Computed substitution series for an 82-residue minibinder against an AlpA family transcriptional regulator from Halomonas

Target sequence: MAATTQAPASYGEKVKVWLTVKSLANRFDTHPSTIYRWAQQGRFPKPVKLGENLTRWALSDVEAWEQSQREAC
Starting binder sequence: GKNMSKEAFKALLRELFKDSPKVLEALKELVSRGEFEDAVDLAMFFIMEKLSEENKEILRRYGLSADDFYDLFEQHVEEIFS

In silico complex, binder last:
């Protein structure tokens, strides 16, 4: 459903933030399947399995990827 | 959005997961618990992360993109294993 994050602390280093595919689709204004396609193609961070069957992305990985896209362009 | 009958979609799932009974079992478990978003994500993870060009060809034979598969699975997830 919705992302599980609250507004993170300004310090950033003590809170792990996990994003769903739907939250990423909204973030990048695209379809959820595009997020999966990017990851499979090696163009976006891969998701991780948390616990039994949760598929999530770490916000830190997503932010690092965003930075790399700005520098490559 | 593609539309597809529930029965045609079930046939597609059987073909896609034919050799992956543990994933299919996990999907059924998630659906039985009402964890529908996680079921959709697991199916998509499997299709896109674990599957070869063969799965893309299966989808193409049914006239479906990966976007179409996501949308159809989400549409049918509550009833697909009943």
């Amino acid at each position: 459903m919705a992302a599980t994050t609250q507004a993170p602390a300004s310090y950033g280093e003590k809170v792990k933030v996990w994003l769903t595919v739907k939250s990423l689709a909204n973030r990048f204004d695209t379809h959820p399947s595009t997020i999966y396609r990017w990851a499979q193609q090696g163009r976006f961070p891969k998701p991780v399995k948390l616990g039994e069957n949760l598929t999530r992305w770490a916000l830190s990985d997503v932010e690092a990827w965003e930075q790399s896209q700005r520098e490559a362009c | 959005g593609k539309n597809m009958s529930k029965e045609a979609f079930k046939a597609l799932l059987r073909e896609l997961f034919k050799d992956s009974p543990k994933v299919l079992e996990a999907l059924k478990e998630l659906v039985s618990r009402g964890e529908f978003e996680d079921a959709v994500d697991l199916a998509m993870f499997f299709i896109m992360e674990k599957l070869s060009e063969e799965n893309k060809e299966i989808l193409r034979r049914y006239g479906l993109s990966a976007d179409d598969f996501y949308d159809l699975f989400e549409q049918h997830v509550e009833e697909i294993f009943s």

The target was an AlpA family transcriptional regulator, a class of DNA-binding proteins; the chain shown may be one domain of it. Every structure, contact and binding outcome below was computed, and none was measured in an experiment.

The site combined a helical face of the target (Val21, Lys22, Pro32, Ser33, Tyr36, Arg37 and Gln40, with His31 in the adjoining loop) and a strand region (Val48, Lys49, Asn53, Leu54, Thr55 and Arg56, with Pro47 in a loop beside it). In the starting model, binder helix 3 ran along both parts. Its Met44 and Met48 lay against target Tyr36, Phe45 covered Pro47 and Lys49, and Asp38 formed a salt bridge with Arg56. Binder helix 5 met the helical face, with Tyr70 against His31 and Pro32, Asp67 and Asp71 hydrogen-bonded to Ser33 and His31 respectively, and Glu74 paired with Lys22. Leu30, on binder helix 2, reached Asn53. Each variant below was built on the running best at that point.

Variant 1. The substitution was Phe45 to Glu, on helix 3. Predicted affinity was essentially unchanged, and the starting design remained the running best. Phe45 had rested on target Pro47 and Lys49. Glu45 instead formed a salt bridge with Lys49, hydrogen-bonded to Thr55 and lay against Tyr36. A plausible reading is that the new charge pairing offset the lost aromatic surface.

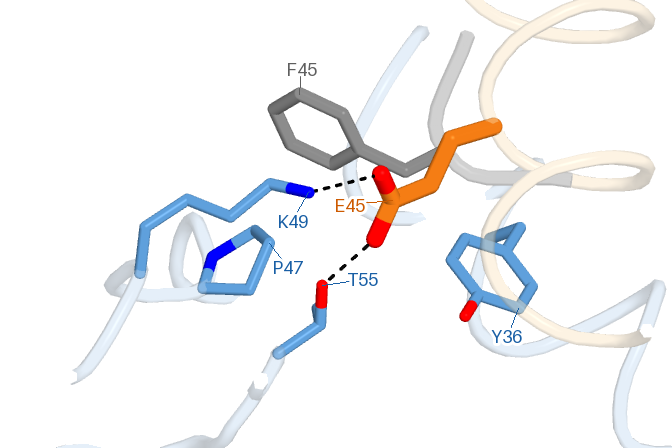
Close-up of Phe45 to Glu, with the old side chain in gray, the new one in orange and target residues Tyr36, Pro47, Lys49 and Thr55 in blue. Dashes in these pictures mark polar contacts in a single prediction; some don't hold up in repeat predictions, and the text doesn't count them.

Variant 2. Met48 to Tyr was made farther along helix 3. The substitution was predicted to boost binding, and it was carried forward. Met48 had touched target Tyr36 and Arg37; Tyr48 kept both and added the side chain of Gln40, while the hydrogen bond from the residue 48 backbone to Gln40 persisted. The larger aromatic ring probably covered more of this helical surface.

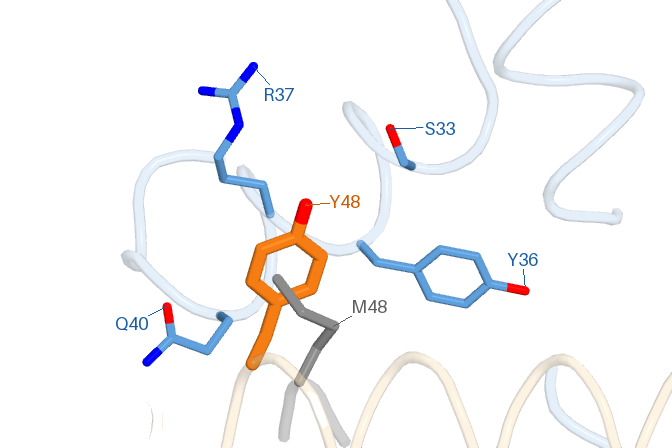
Close-up of Met48 to Tyr, with target residues Ser33, Tyr36, Arg37 and Gln40.

Variant 3. Asp67 to Leu was made on helix 5. It was computed to be unfavorable, so the running best kept Asp67. That residue had lain against target His31 and hydrogen-bonded to Ser33. The variant's complex was not modelled with confidence, so its new contacts are unknown. Leu cannot form a side-chain hydrogen bond, which may make it a poor fit beside these polar residues.

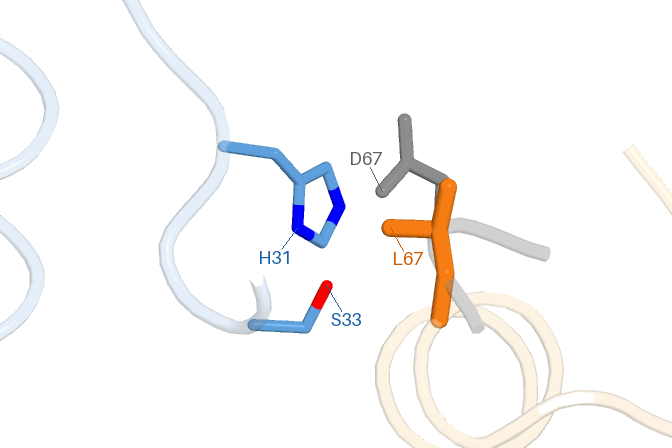
Close-up of Asp67 to Leu, with target residues His31 and Ser33.

Variant 4. Four substitutions were combined: Leu30 to Tyr, Glu35 to Asp, Asp38 to Asn and Asp71 to Thr. Together they were predicted to be strongly harmful, and none was kept. Leu30 had rested on target Asn53, Asp38 on Leu54, and Asp71 had hydrogen-bonded to His31; Glu35 had no steady contact. The variant's placement was uncertain. Loss of acidic charge at 38 and 71 may have contributed, but the four effects cannot be separated.

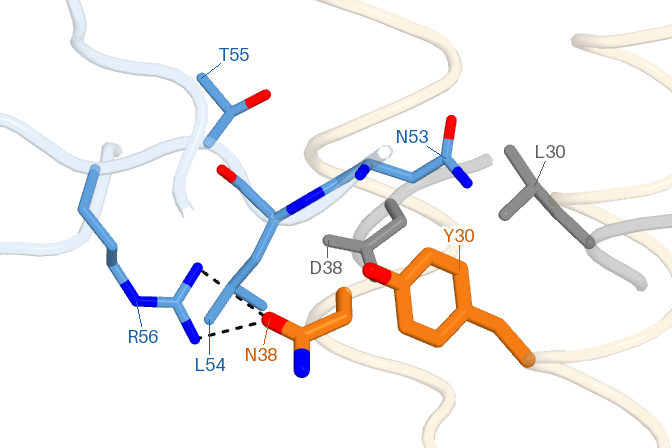
Close-up of Asp38 to Asn and Leu30 to Tyr, with target residues Asn53, Leu54, Thr55 and Arg56.

Variant 5. Leu12 to Val, Glu37 to Gln, Ser52 to Val and Asp67 to Lys were introduced together. Predicted affinity rose by a large margin, and all four entered the running best. Gln37 settled against target Lys22, where Glu37 had only grazed Thr20. Lys67 stayed against His31 but gave up the hydrogen bond to Ser33. Positions 12 and 52 had no steady contact before or after. Nearby, the Asp41 backbone gained a hydrogen bond to Tyr36, the one from the Tyr48 backbone to Gln40 disappeared, and Tyr70 exchanged Tyr36 for Lys22. The gain belongs to the group, since no single substitution was isolated.

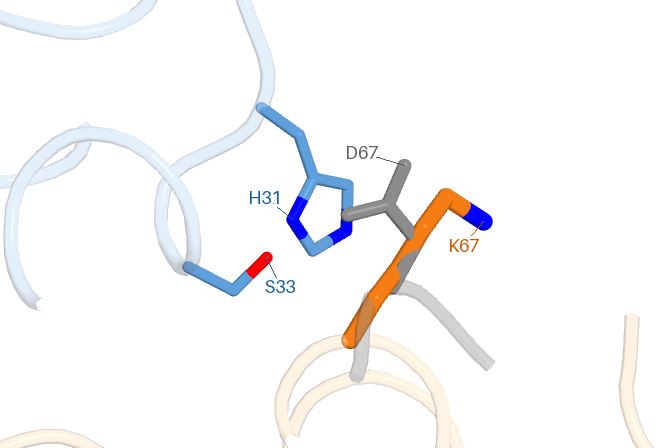
Close-up of Asp67 to Lys, with target residues His31 and Ser33.

Variant 6. The next set was Leu51 to Phe, Ala66 to Glu, Tyr70 to Phe and Asp71 to His. It was predicted to diminish binding severely, and the running best stood. Tyr70 had covered target Lys22, His31 and Pro32, Asp71 had hydrogen-bonded to His31, Ala66 had only brushed Ser33, and Leu51 had no steady contact. No reliable placement emerged for the variant. Replacing Asp71 with His removed an acidic partner for His31, a possible part of the loss, though the set hides each contribution.

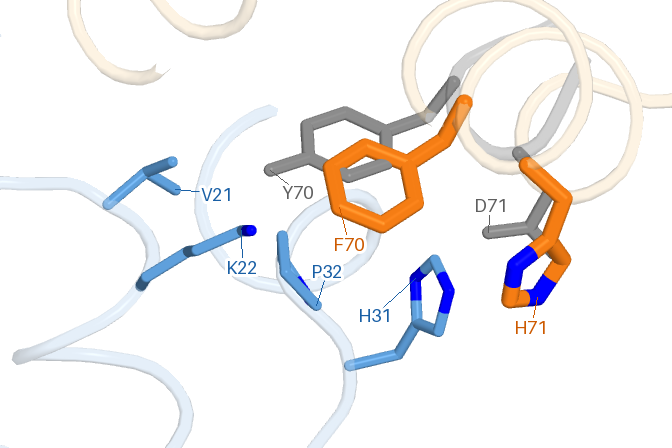
Close-up of Tyr70 to Phe and Asp71 to His, with target residues Val21, Lys22, His31 and Pro32.

Variant 7. Phe45 to Glu was tried again, now on the improved background. This time it was computed to be unfavorable, and Phe45 was retained. Phe45 had covered target Pro47, Lys49 and Thr55. Glu45 kept Lys49 and Thr55, with a salt bridge to the first and a hydrogen bond to the second, but lost Pro47. The Asp41 backbone hydrogen bond to Tyr36 and the contact between Tyr70 and Lys22 also vanished. The polar gains apparently no longer made up for the missing aromatic surface.

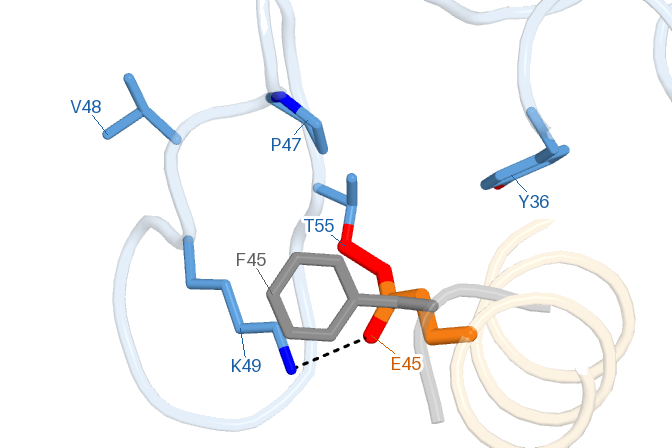
Close-up of Phe45 to Glu on the later background, with target residues Tyr36, Pro47, Val48, Lys49 and Thr55.

Variant 8. Met44 to Leu was a conservative change on helix 3. Even so, predicted affinity fell sharply, and Met44 stayed. Met44 had lain against target Ser33 and Tyr36; Leu44 kept Tyr36 but exchanged Ser33 for Pro32. Phe45 gained contact with Tyr36, while Gln37 and Tyr70 both lost Lys22 and the Asp41 backbone lost its hydrogen bond to Tyr36. The branched Leu may have fitted less well than the flexible Met, although the direct contacts alone do not explain so large a drop.

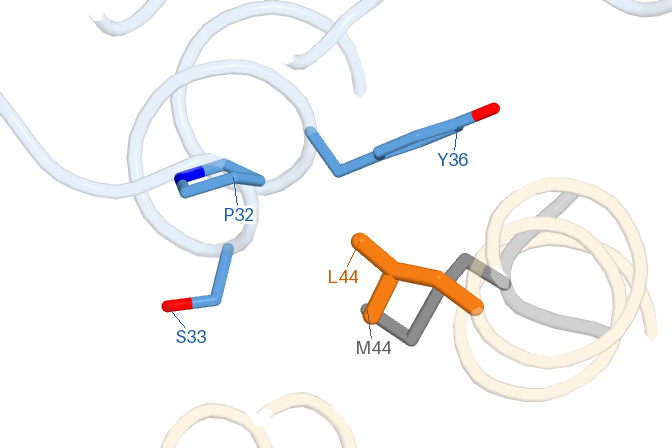
Close-up of Met44 to Leu, with target residues Pro32, Ser33 and Tyr36.

Variant 9. Gly1 to Ser, at the start of the chain, was paired with Lys56 to Glu on helix 4. The pair was predicted to be helpful, and both substitutions were carried forward. Residue 1 had no steady target contact in either form, and Lys56 had only grazed target Gln40, a touch that Glu56 lost. The contacts therefore do not explain the gain, nor do they show which substitution mattered.

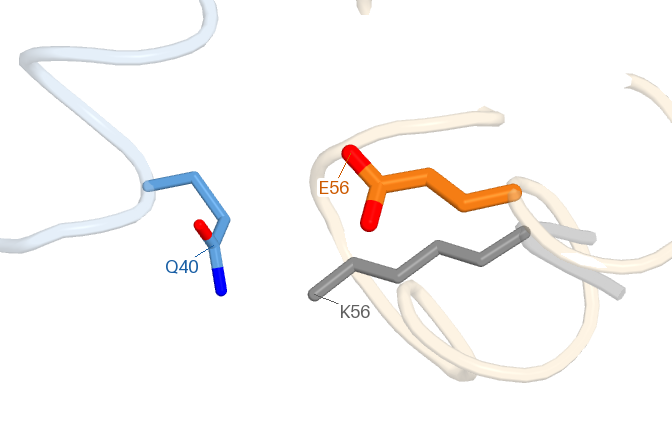
Close-up of Lys56 to Glu, with target residue Gln40.

Variant 10. Leu42 to Asn was made on helix 3. It was predicted to be very harmful, and the running best kept Leu42. That side chain had made only light contact with target Lys49, Glu52, Asn53 and Thr55. The variant could not be placed confidently. A polar amide in place of a hydrophobic side chain probably suited this position poorly.

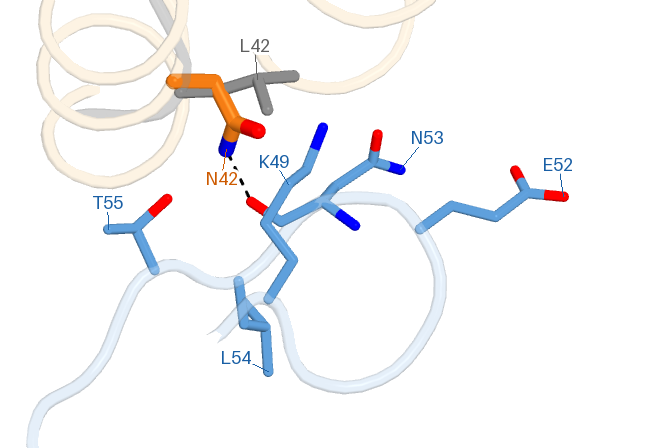
Close-up of Leu42 to Asn, with target residues Lys49, Glu52, Asn53, Leu54 and Thr55.

Variant 11. Phe45 to Leu, Tyr48 to Leu, Arg61 to Lys and Lys67 to Asp were combined. Binding was predicted to weaken greatly, and all four were dropped. Leu45 held target Thr55 and reached Tyr36 but lost Pro47 and Lys49. Leu48 kept Tyr36 and lost Gln40. Asp67 regained the hydrogen bond to Ser33 while still touching His31, and position 61 had no steady contact. Elsewhere, Val52 lost Gln40, Tyr70 lost Lys22, and Asp41 touched Tyr36 without its backbone hydrogen bond. Losing two aromatic rings is a likely contributor, but the set does not prove it.

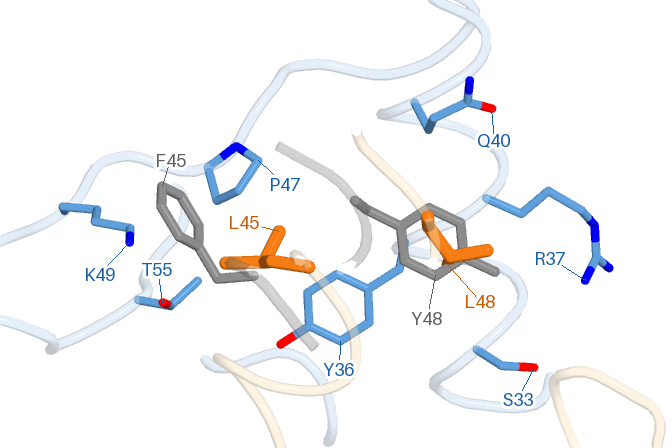
Close-up of Phe45 to Leu and Tyr48 to Leu, with target residues Ser33, Tyr36, Arg37, Gln40, Pro47, Lys49 and Thr55.

Variant 12. Phe73 to Met was made on helix 5. The substitution was computed to be favorable and joined the running best. Neither side chain had a steady target contact, but Tyr70, on the same helix, gained contact with target Val21. An indirect effect is possible; the contacts do not establish one.

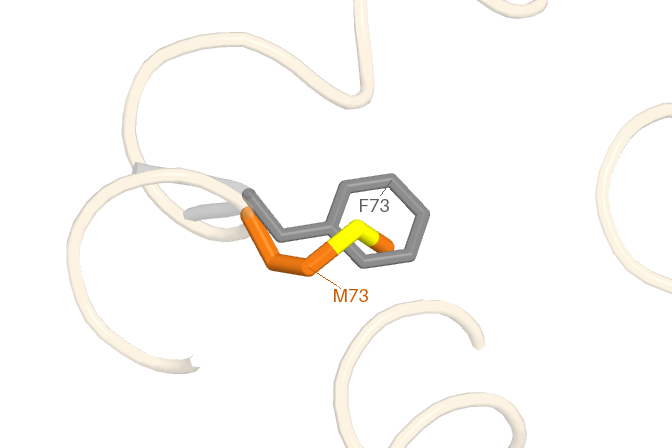
Close-up of Phe73 to Met, with no target residue close enough to be drawn.

Variant 13. Ala26 to Gly, on helix 2, was combined with Lys67 to Tyr, on helix 5. Predicted affinity dropped steeply, and neither was kept. Gly26 grazed target Asn53 just as Ala26 had. Tyr67 stayed against His31 and gained a hydrogen bond to Thr34, and Tyr48 newly touched Arg37, but Tyr70 lost Lys22. Gly tends to loosen helices, which may have mattered; the pair leaves this unresolved.

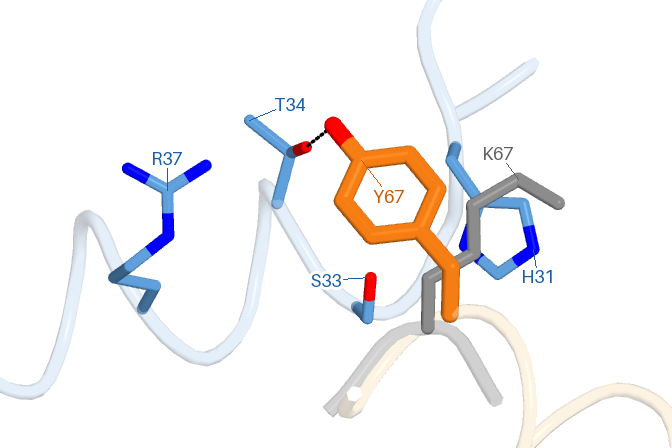
Close-up of Lys67 to Tyr, with target residues His31, Ser33, Thr34 and Arg37.

Variant 14. Tyr70 to Val was tested alone. It was predicted to diminish binding drastically, so Tyr70 remained. The tyrosine had spanned target Val21, Lys22, His31 and Pro32. The variant gave no trustworthy placement, but Val is much smaller and lacks an aromatic ring, so it probably could not cover the same area.

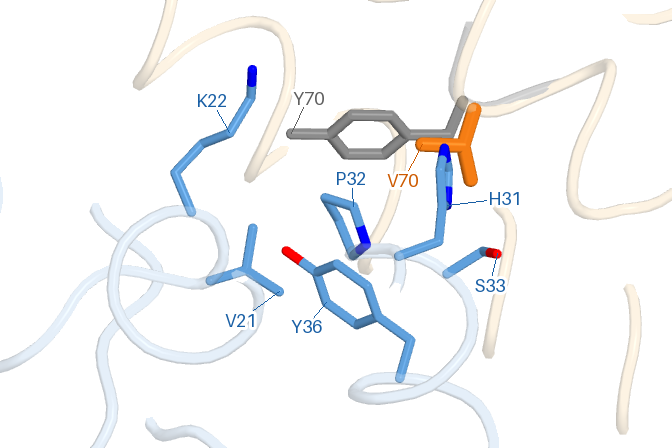
Close-up of Tyr70 to Val, the variant laid onto the earlier design's pose, with target residues Val21, Lys22, His31, Pro32, Ser33 and Tyr36.

Variant 15. Tyr48 to Leu was made as a single substitution. It was computed to be highly unfavorable, leaving the running best as it was. Leu48 still lay against target Tyr36 but no longer reached Gln40. The smaller, non-aromatic side chain probably left part of the helical surface uncovered.

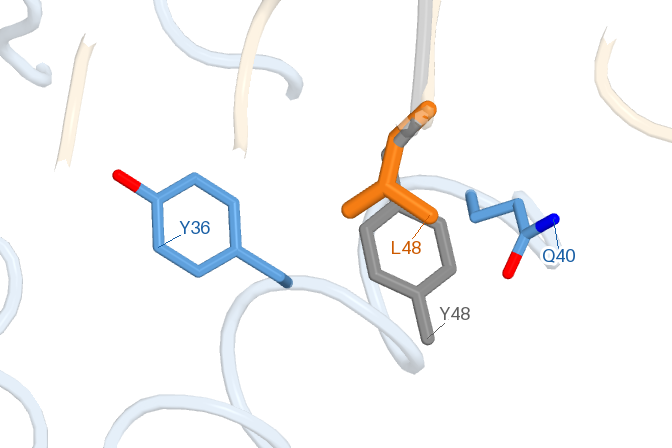
Close-up of Tyr48 to Leu, with target residues Tyr36 and Gln40.

Variant 16. Tyr48 to Leu was then joined by Ala66 to Lys, on helix 5. The pair was predicted to be severely harmful and was not adopted. Tyr48 had covered target Tyr36 and Gln40, and Ala66 had lightly touched Ser33 and Arg37. The variant's position was unreliable. Leu48 alone had already been predicted to be costly; Lys66 would also add positive charge near Arg37, but its own effect was not isolated.

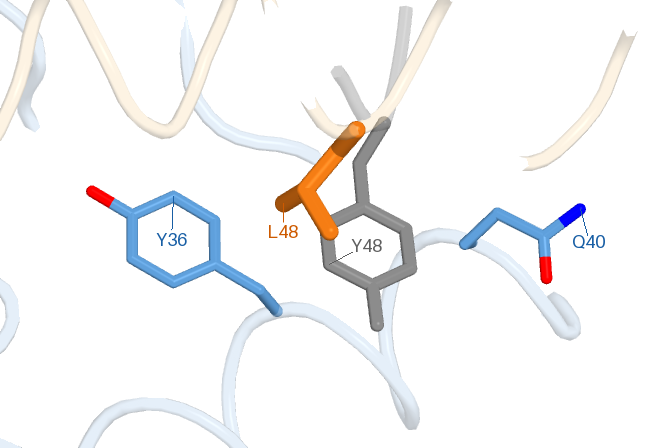
Close-up of Tyr48 to Leu, the variant laid onto the earlier design's pose, with target residues Tyr36 and Gln40.

Variant 17. Leu30 to Ile, Val52 to Asp, Ala66 to Val and Lys67 to Asp were made together. Predicted affinity fell heavily, and the running best was unaltered. Ile30 made firmer contact with target Asn53 than Leu30 had, and Asp67 regained its hydrogen bond to Ser33 while keeping His31. Against that, Asp52 lost the contact Val52 had made with Gln40, Val66 touched only Ser33, and Tyr70 lost Lys22. The charged Asp52 may have been a poor substitute for hydrophobic Val, but the cause remains shared among four substitutions.

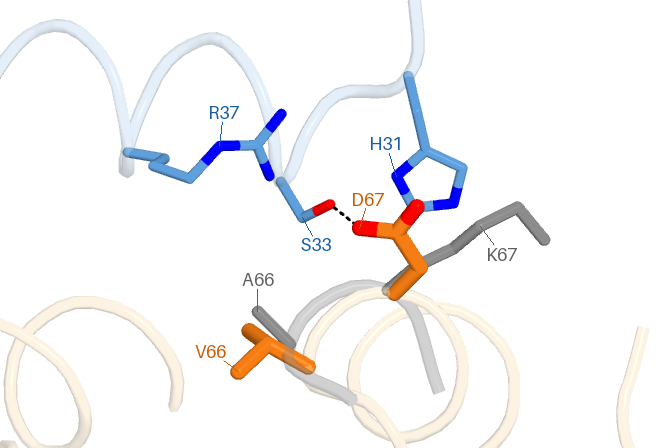
Close-up of Lys67 to Asp and Ala66 to Val, with target residues His31, Ser33 and Arg37.

Variant 18. Tyr48 to Pro placed a proline within helix 3. A large loss of binding was predicted, and Tyr48 was retained. The tyrosine's contacts with target Tyr36 and Gln40 had no confidently modelled replacement. Proline commonly disrupts helices and also lacks the aromatic ring, so either property could have contributed.

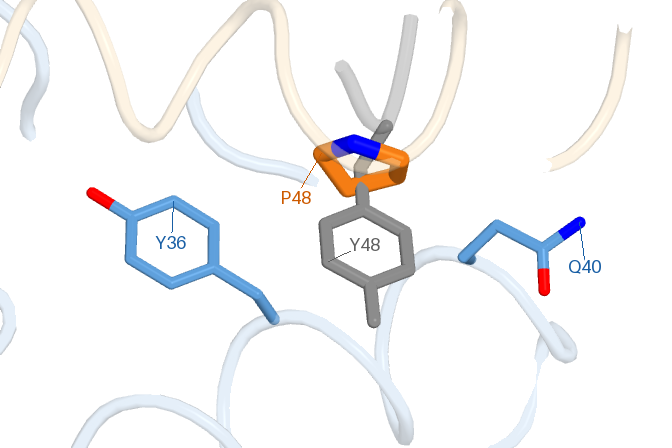
Close-up of Tyr48 to Pro, the variant laid onto the earlier design's pose, with target residues Tyr36 and Gln40.

Variant 19. Leu42 to Ser was paired with Asp71 to Ala. Together they were predicted to be profoundly harmful, and neither was accepted. Leu42 had rested on target Asn53, whereas Ser42 only skimmed Thr55. Ala71 lost the hydrogen bond Asp71 had made to His31, and Tyr70 lost Val21. Both a hydrophobic contact and a polar one disappeared, which fits the decline without dividing the blame.

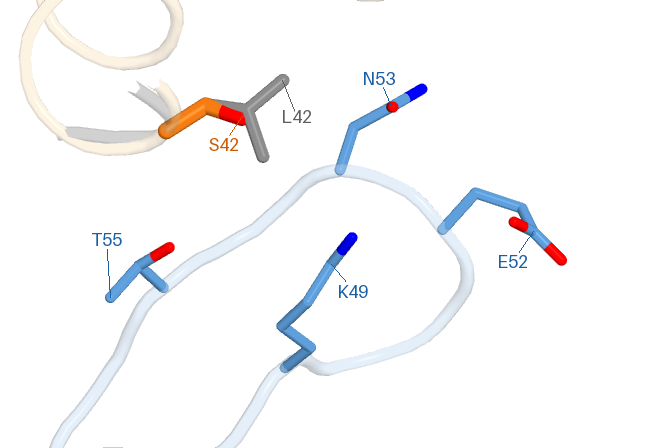
Close-up of Leu42 to Ser, with target residues Lys49, Glu52, Asn53 and Thr55.

The overall best was therefore the design reached at variant 12, with Gly1 to Ser, Leu12 to Val, Glu37 to Gln, Met48 to Tyr, Ser52 to Val, Lys56 to Glu, Asp67 to Lys and Phe73 to Met. Its predicted affinity was far above that of the starting design, and its interface was modelled with confidence.

Final binder sequence: SKNMSKEAFKAVLRELFKDSPKVLEALKELVSRGEFQDAVDLAMFFIYEKLVEENEEILRRYGLSAKDFYDLMEQHVEEIFS

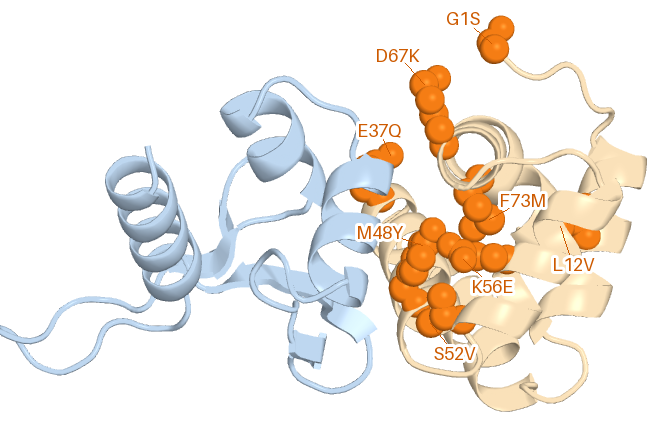
The whole final complex, with the target in pale blue, the binder in pale orange and the side chains that differ from the start shown as orange spheres.

What this target wanted from a binder, as far as the predictions go, was a helix 3 with well-matched hydrophobic and aromatic side chains, supported by helix 5. At position 48 they favored Tyr, against target Tyr36 and Gln40, over Met, Leu and Pro. At 44 they favored Met over the similar Leu. At 42 they favored Leu near Asn53: Asn was costly alone, and Ser was costly alongside a second substitution. At 45, Phe suited Pro47, Lys49 and Thr55; Glu was neutral at first but unfavorable later, so its value depended on the background.

On helix 5, the predictions favored Tyr70 across Val21, Lys22, His31 and Pro32. Val was harmful there alone, while Phe was tested only within a losing group. Position 67 appeared to want a polar side chain near His31. Leu was unfavorable alone, and Lys arrived with a successful group, but its advantage over Asp or Tyr was never isolated.

Acidic side chains also fitted the site. Asp38 paired with Arg56, Asp71 with His31 and Glu74 with Lys22. Replacements at 38 and 71 appeared only in losing groups, and Glu74 was never changed, so these roles are inferred from contacts. Gln37 against Lys22 and Val52 against Gln40 belonged to the final interface, again without individual proof.

The predictions therefore favor keeping the aromatic residues at 45, 48 and 70, Met44 and Leu42, and the acidic partners of the basic residues. They advise against proline at 48, a polar residue at 42 and smaller side chains at 48 or 70. Gains at positions without steady contacts, such as 73, show that contacts alone did not account for every predicted improvement.